User: The target is a Fe2+ or Zn2+ uptake regulation protein from Variovorax, possibly just one domain. How does this 64-residue minibinder sit on it?

Target: MPAEKHREATLDDAAIQRRLEDADIRVNPERLQILGRLMSNAGQACTAQELYPRGVEESNAAAVSRVYRTLHLLEKKRVIERRVRQVRGRPVFTYLYGEESASSRIRFQCRSCGASVVADDIQLREQVAKVGADQGLPVASKEDIVVWIACNRCSAGTRD

Starting design: SAPERLLKYLARLSPEALEEFFSKFGDEFDEFMESGDPEKKKELLATFSAFFRSKNPDFFALLA

The predicted pose of the binder on its target:
């Protein structure tokens, strides 16, 4: 239900604004947008790339830096939690608002640009967790499961 | 301008390096973007430059 209305505050905007003010954070549009997306996904960890404005790529440094500045501020003020995990030798950073819920999520993440998509499939997740446990590597119910891929954009650049 | 140059440098970092940069220098970056003091900005740029070179020793040689 996220709606972009600059002149009218929605109920979501009022709640987001109050949360920022409760943390002594000055309200601005970028902070409302980023925290609003995190609050809309409360209990689910998000990557920074999932929080980029629509149509923004890593090469748009101004837009990307505003996302990271906001995440840094929110983490510093303890509004969100930042987590770092090593997946296939690369760090994966996620951000969480609220208490983490039990997960049925599997994240597909591009190795090249960091774009990611979350699939919500309890049966597949349970099968992955079973295989891990059989190999001596149990997967906790709240653990992130990440599948590294090349997205359509990055794979389209293979061999011209 | 100095802010535009810094943003160009950040655009050359991998996602992992961007995360690391803001984890280490988020407060310094905010000060750099908000300060009107040119000497403070120079000092902060020197700090950031060491980080950029740590990710790619030829970082500044690749600017065109």
């Amino acid at each position: 239900m996220p709606a972009e209305k600059h002149r009218e505050a929605t109920l979501d905007d009022a709640a987001i604004q109050r949360r920022l003010e409760d943390a002594d954070i000055r309200v601005n549009p970028e902070r409302l947008q980023i925290l609003g997306r995190l609050m809309s996904n409360a209990g689910q960890a998000c990557t920074a790339q999932e929080l980029y404005p629509r149509g923004v790529e890593e090469s748009n440094a101004a837009a990307v830096s505003r996302v990271y500045r906001t995440l840094h501020l929110l983490e510093k003020k303890r509004v969100i939690e930042r987590r770092v995990r090593q997946v296939r030798g690369r760090p994966v950073f996620t951000y969480l608002y609220g208490e983490e819920s039990a997960s049925s999520r599997i994240r597909f993440q591009c190795r090249s640009c960091g774009a990611s998509v979350v699939a919500d499939d309890i049966q597949l997740r349970e099968q992955v967790a079973k295989v891990g446990a059989d190999q001596g590597l149990p997967v906790a119910s709240k653990e992130d499961i990440v599948v590294w891929i090349a997205c359509n954009r990055c794979s389209a650049g293979t061999r011209d | 301008s100095a802010p535009e140059r810094l943003l160009k440098y950040l655009a050359r970092l991998s996602p992992e390096a961007l995360e690391e940069f803001f984890s280490k220098f988020g407060d310094e970056f905010d000060e750099f973007m908000e300060s009107g003091d040119p000497e403070k900005k120079k000092e902060l740029l020197a700090t950031f430059s060491a980080f950029f070179r740590s990710k790619n020793p030829d970082f500044f040689a690749l600017l065109a």

Model: Mainly through its second and third helices. Binder L18, E19 and F22 gather around target Y68, while the acidic E16, E19, D27, D30 and E34 pair with target R90, R82, K76 and R69. From the first helix, L7 rests against target A61 and A62. Every structure and binding effect described here is computed, not measured.

User: What do the binder replacements L7→E, E19→R, F29→I and D30→S do together?

Model: Computed binding goes down, and the candidate has no reliable placement. E19 and D30 pair with target R82 and R69 in the baseline, so losing their negative charges may contribute.

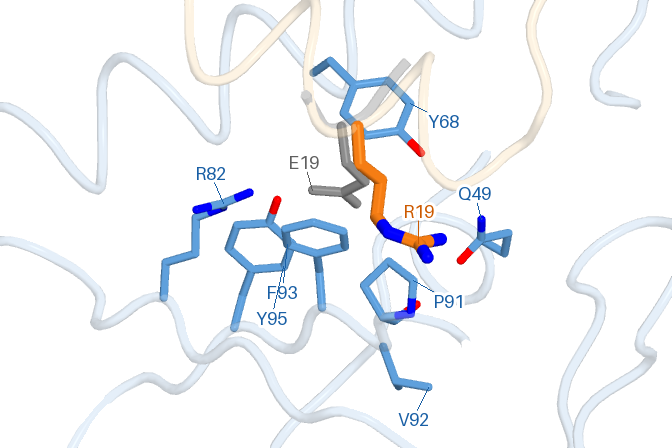
E19→R laid onto the earlier pose near target Y68 and R82, with the old side chain gray, the new one orange and target residues blue. In every panel, a dashed line is a polar contact in that particular model; some don't hold up in repeat predictions, and the text doesn't count them.

User: And E16→Q alone?

Model: The predicted effect is neutral, so the baseline stays. Glutamine keeps the contact with target P91 but loses the salt bridge to R90, which therefore seems dispensable in this pose.

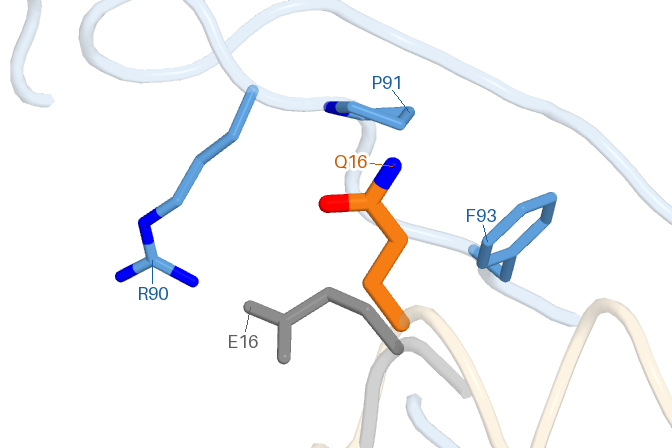
E16→Q with target R90, P91 and F93.

User: What about L7→Y, A17→D and S23→G?

Model: This candidate is predicted to strengthen binding greatly and becomes the baseline. Tyrosine meets target A61 and A62 as leucine does, perhaps covering these small side chains more fully. Position 17 still has no steady partner, and position 23 trades a faint contact with target R82 for one with H72. No replacement can be credited individually.

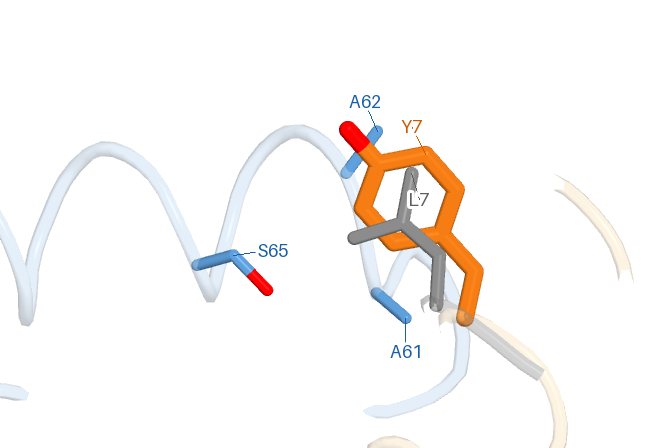
L7→Y with target A61, A62 and S65.

User: How do A11→V, E19→P and D30→L fare?

Model: They are computed to be very unfavorable, leaving the pose uncertain. Proline cannot reproduce E19's hydrogen bonds to target H72 and Y95 or its salt bridge to R82, and may distort the helix. Leucine cannot form D30's salt bridge with target R69.

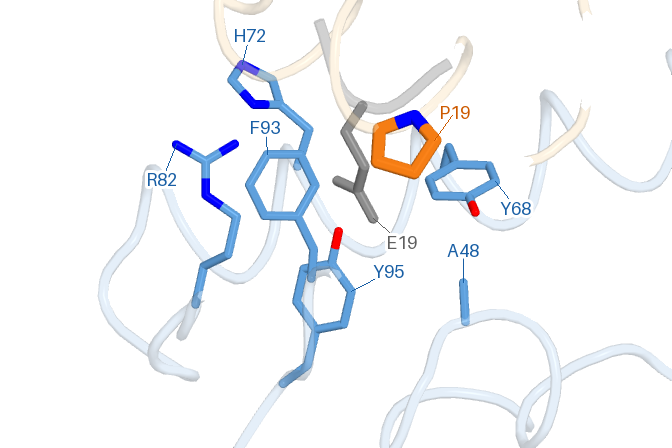
E19→P with target Y68, H72, R82 and Y95.

User: Suppose we take E16→W, L18→D, E19→L and F22→W.

Model: That is far inferior by the score, with no dependable pose. The replacements disturb the binder's whole cluster around target Y68, putting a charge in place of L18 and removing E19's polar group.

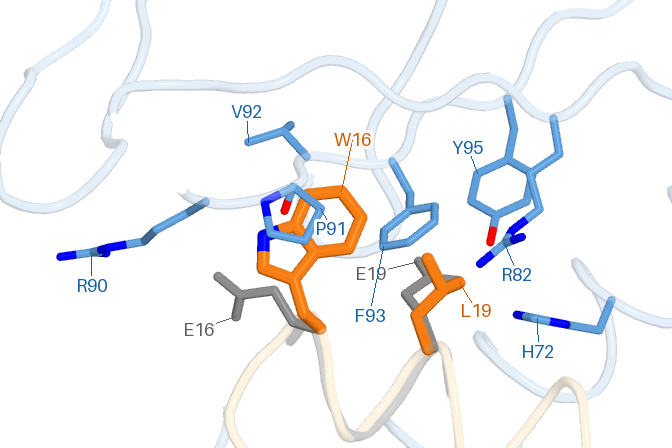
E19→L and E16→W laid onto the earlier pose near target R82, R90 and F93.

User: What happens with L10→W?

Model: The predicted effect is negative. Tryptophan presses against target S65, which leucine only grazes, but binder F22 loses S65 and R69. The bulky ring may displace F22, a loss that new contacts from binder D27 and M33 apparently cannot offset.

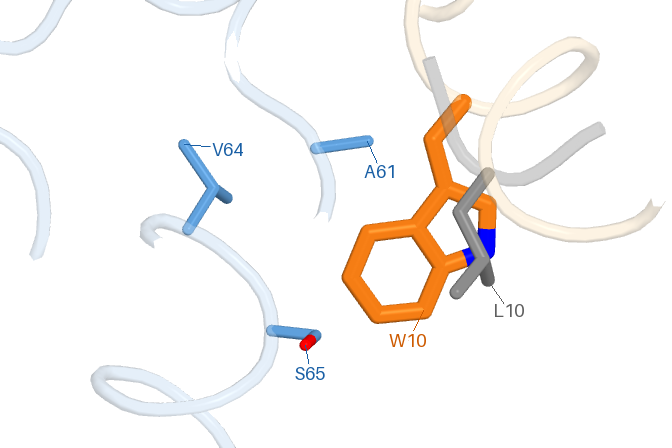
L10→W with target A61, V64 and S65.

User: And L10→F, E19→R, F22→Y and F29→M?

Model: Computed binding falls sharply, and no trustworthy pose emerges. Arginine may be repelled by target R82, and both phenylalanines lying against target S65 and R69 are altered.

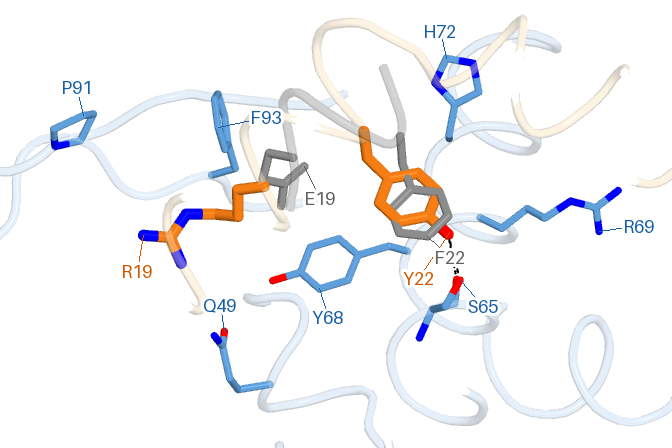
E19→R and F22→Y with target S65, Y68, R69 and F93.

User: How about E16→M, F22→L, D27→A and F29→N?

Model: They are predicted to weaken binding greatly, and the placement is unresolved. Plausible causes are the loss of both rings against target S65 and R69, and of D27's salt bridge to target K76.

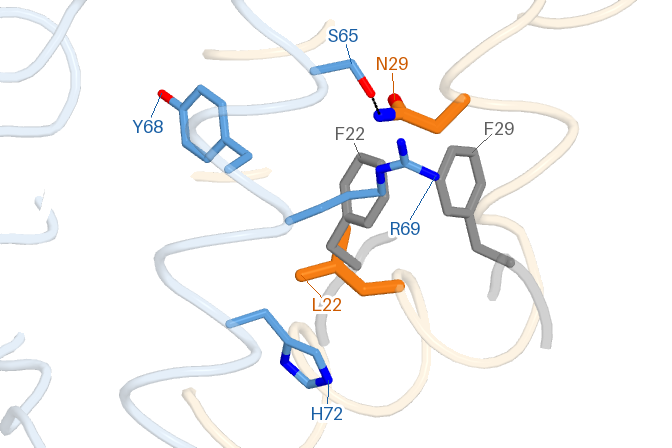
F22→L and F29→N with target S65, Y68, R69 and H72.

User: What does E19→N do alone?

Model: Computed binding goes up substantially, making this the baseline. The pose shifts: position 19 gives up target R82, H72 and Y95, and instead hydrogen-bonds to the backbone of target F93 and, through its own backbone, to Y68. Binder D17 and E20 gain salt bridges to target R90. The shorter, neutral amide seems to allow a better seating against the target's strand.

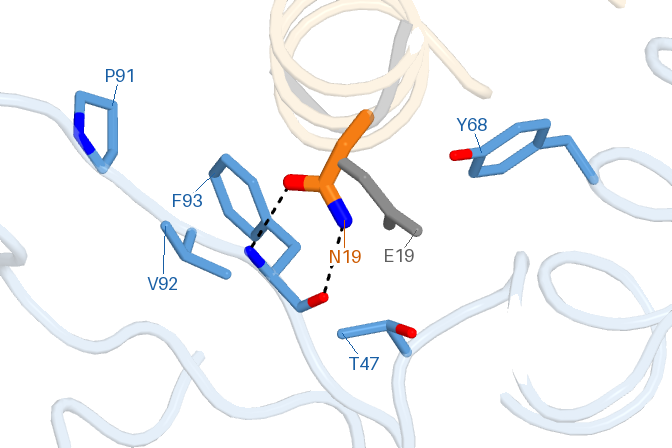
E19→N near target Y68 and F93, with the old binder laid onto the new pose.

User: What of Y7→M, L18→I and F22→A?

Model: The predicted effect is strongly negative, without a credible pose. Alanine cannot fill F22's place against target S65 and Y68, and methionine removes the ring over target A61 and A62. Either could matter.

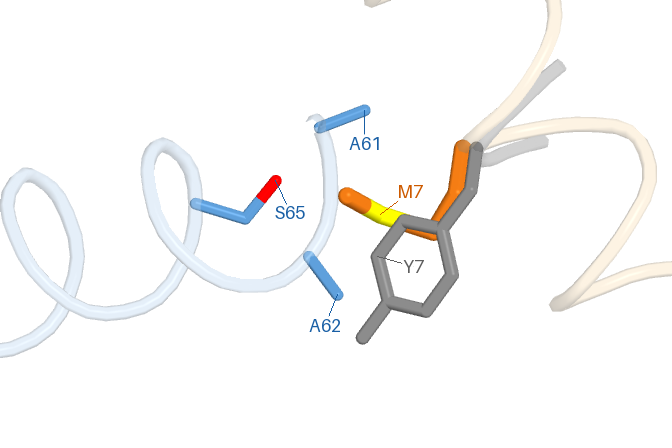
Y7→M laid onto the earlier pose near target A61, A62 and S65.

User: And Y7→L, N19→D and F25→Y?

Model: The candidate is far inferior by the score. Leucine still meets target A61 and A62, and position 25 stays off the interface. Aspartate keeps target Y68 and F93 as neighbors but loses the hydrogen bond to F93's backbone, possibly because it lacks asparagine's donor group.

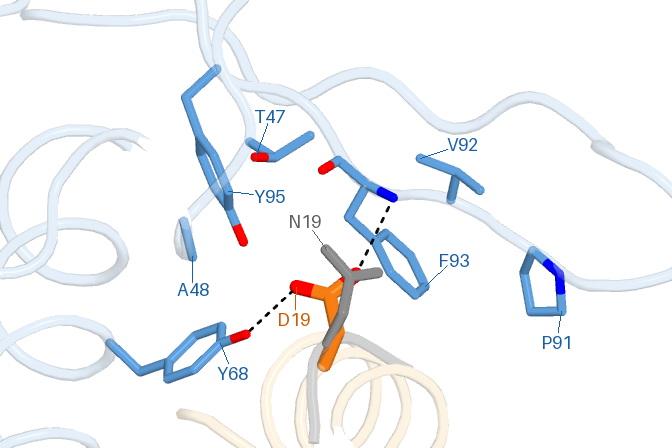
N19→D with target Y68, V92 and F93.

User: How do E16→L, D17→E, F22→L and D30→E compare?

Model: They are computed to be highly unfavorable. Position 17 loses its salt bridge to target R90 despite keeping its charge, and position 22 loses target S65. E30 retains target R69, and L16 newly reaches target C113 and G114, apparently without compensating.

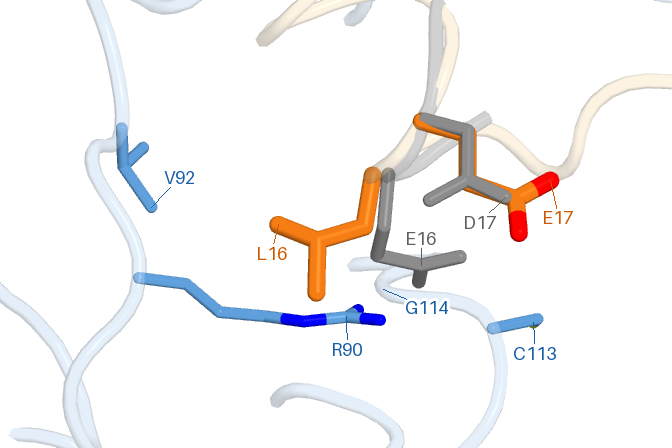
E16→L and D17→E near target R90, C113 and G114, with the old binder laid onto the new pose.

User: What about E16→K, E20→K and F29→L?

Model: Computed binding drops steeply, and the binder finds no convincing position. Lysines replace acids beside target R90, probably turning attraction into repulsion, though F29's ring is also lost.

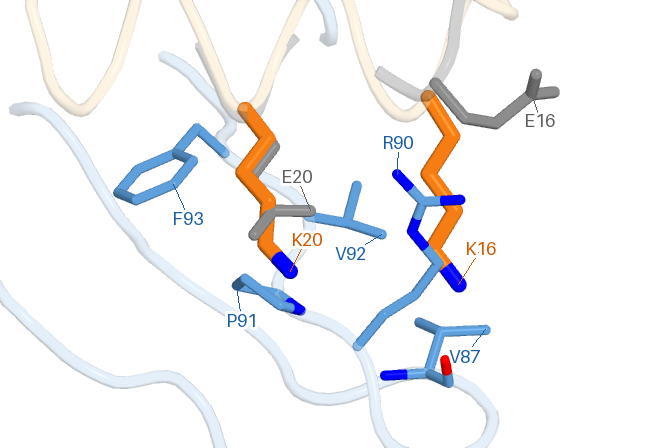
E20→K and E16→K laid onto the earlier pose near target R90 and P91.

User: And E16→Y, D17→T, E20→K and F22→L?

Model: This set is predicted to weaken binding severely, with the pose undetermined. It removes the acids that pair with target R90 and shrinks the side chain against target S65 and Y68.

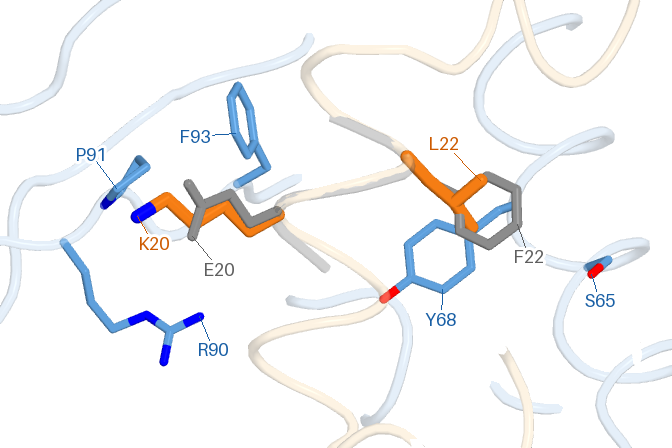
F22→L and E20→K laid onto the earlier pose near target S65, Y68 and R90.

User: What comes of L18→Q, G26→P, E34→D and L45→F?

Model: The candidate is superior by the score and becomes the baseline. L18 only brushes target V64 and Y68, whereas glutamine hydrogen-bonds to the backbone of target E58. Proline makes fuller contact with target H72, D34 keeps the salt bridge to target R69, and position 45 has no steady partner. Binder D30 also gains target K76, while N19 loses its bond to Y68. The credit cannot be divided.

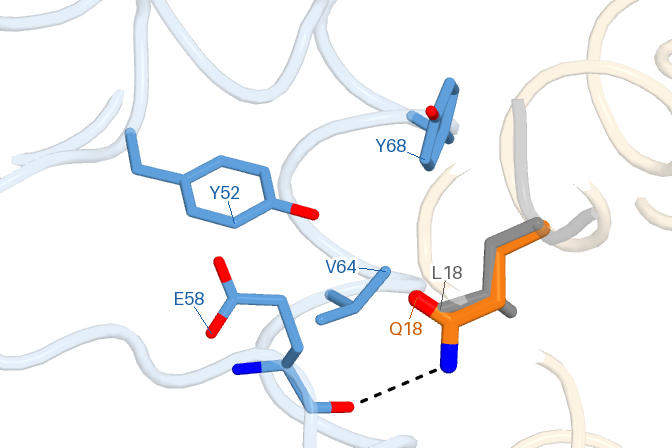
L18→Q with target Y52, E58, V64 and Y68.

User: What does L10→P do?

Model: It is computed to be unfavorable. Leucine's light contacts with target A61 and S65 vanish, and binder F22 loses S65. Proline may bend the first helix and unsettle its neighbors.

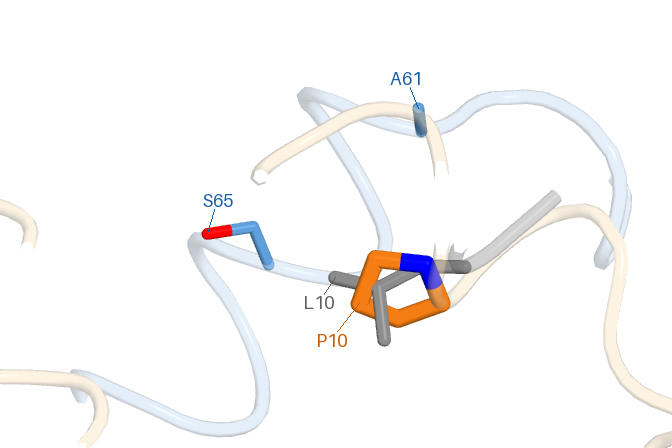
L10→P with target A61 and S65.

User: And L10→K, P15→A and K24→R?

Model: Computed binding goes down. Lysine gains a hydrogen bond to target S65 and arginine keeps target F93, but position 15 loses target Q49, and binder E31 loses its salt bridge to target R153. Those losses may outweigh the gain.

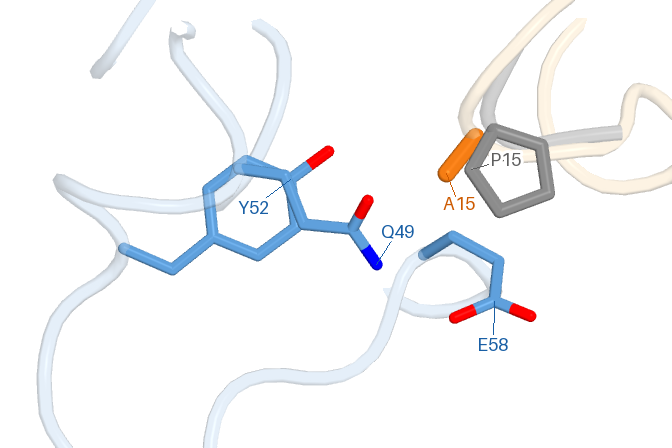
P15→A with target Q49, Y52 and E58.

User: What about D30→A?

Model: Computed binding is essentially unchanged, and the baseline stays. Alanine gives up the salt bridges to target R69 and K76, only skimming R69 and H72. Binder D34 may be partner enough for R69.

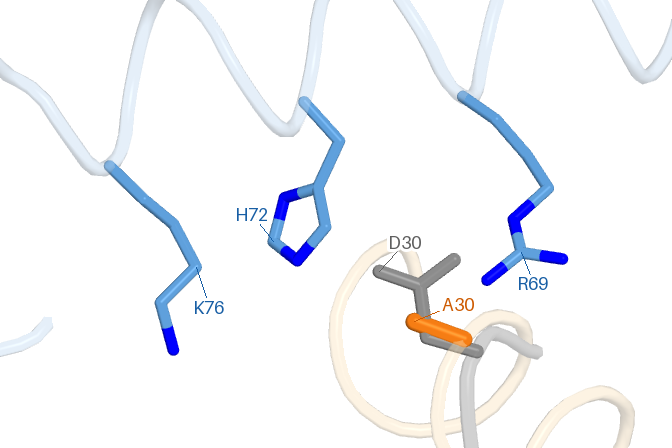
D30→A with target R69, H72 and K76.

User: Which design is best overall?

Model: The one carrying L7→Y, A17→D, L18→Q, E19→N, S23→G, G26→P, E34→D and L45→F. It is far superior to the start by the score, and its interface is predicted with confidence.

Final design: SAPERLYKYLARLSPEDQNEFFGKFPDEFDEFMDSGDPEKKKELFATFSAFFRSKNPDFFALLA

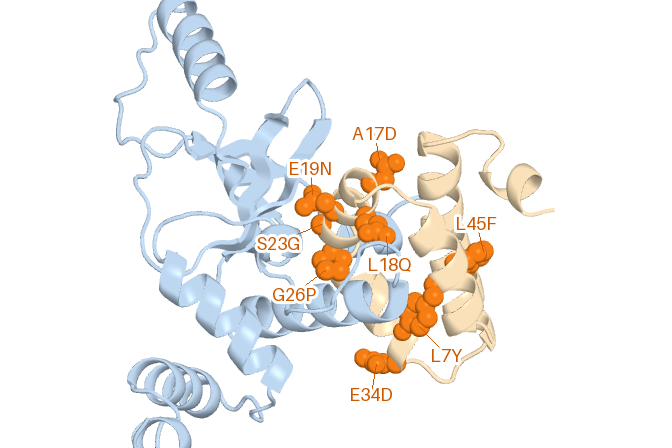
The final complex, with the target pale blue, the binder pale orange and side chains that differ from the start as orange spheres.

User: So what does this target want from a binder?

Model: The predictions favor a short, neutral amide at binder position 19, bonding to the backbone of target F93; this is the clearest gain from a single replacement. They also favor acids at 17 and 20 facing target R90, phenylalanine at 22 and 29 along target S65, Y68 and R69, and tyrosine at 7 over target A61 and A62, although those preferences rest on grouped replacements. So do glutamine at 18 near target E58 and proline at 26 against target H72.

Not every salt bridge appears essential, since D30 can become alanine with little predicted effect. The predictions argue against tryptophan or proline at 10 and, less directly, against positive charges near target R90 or a smaller side chain at 22.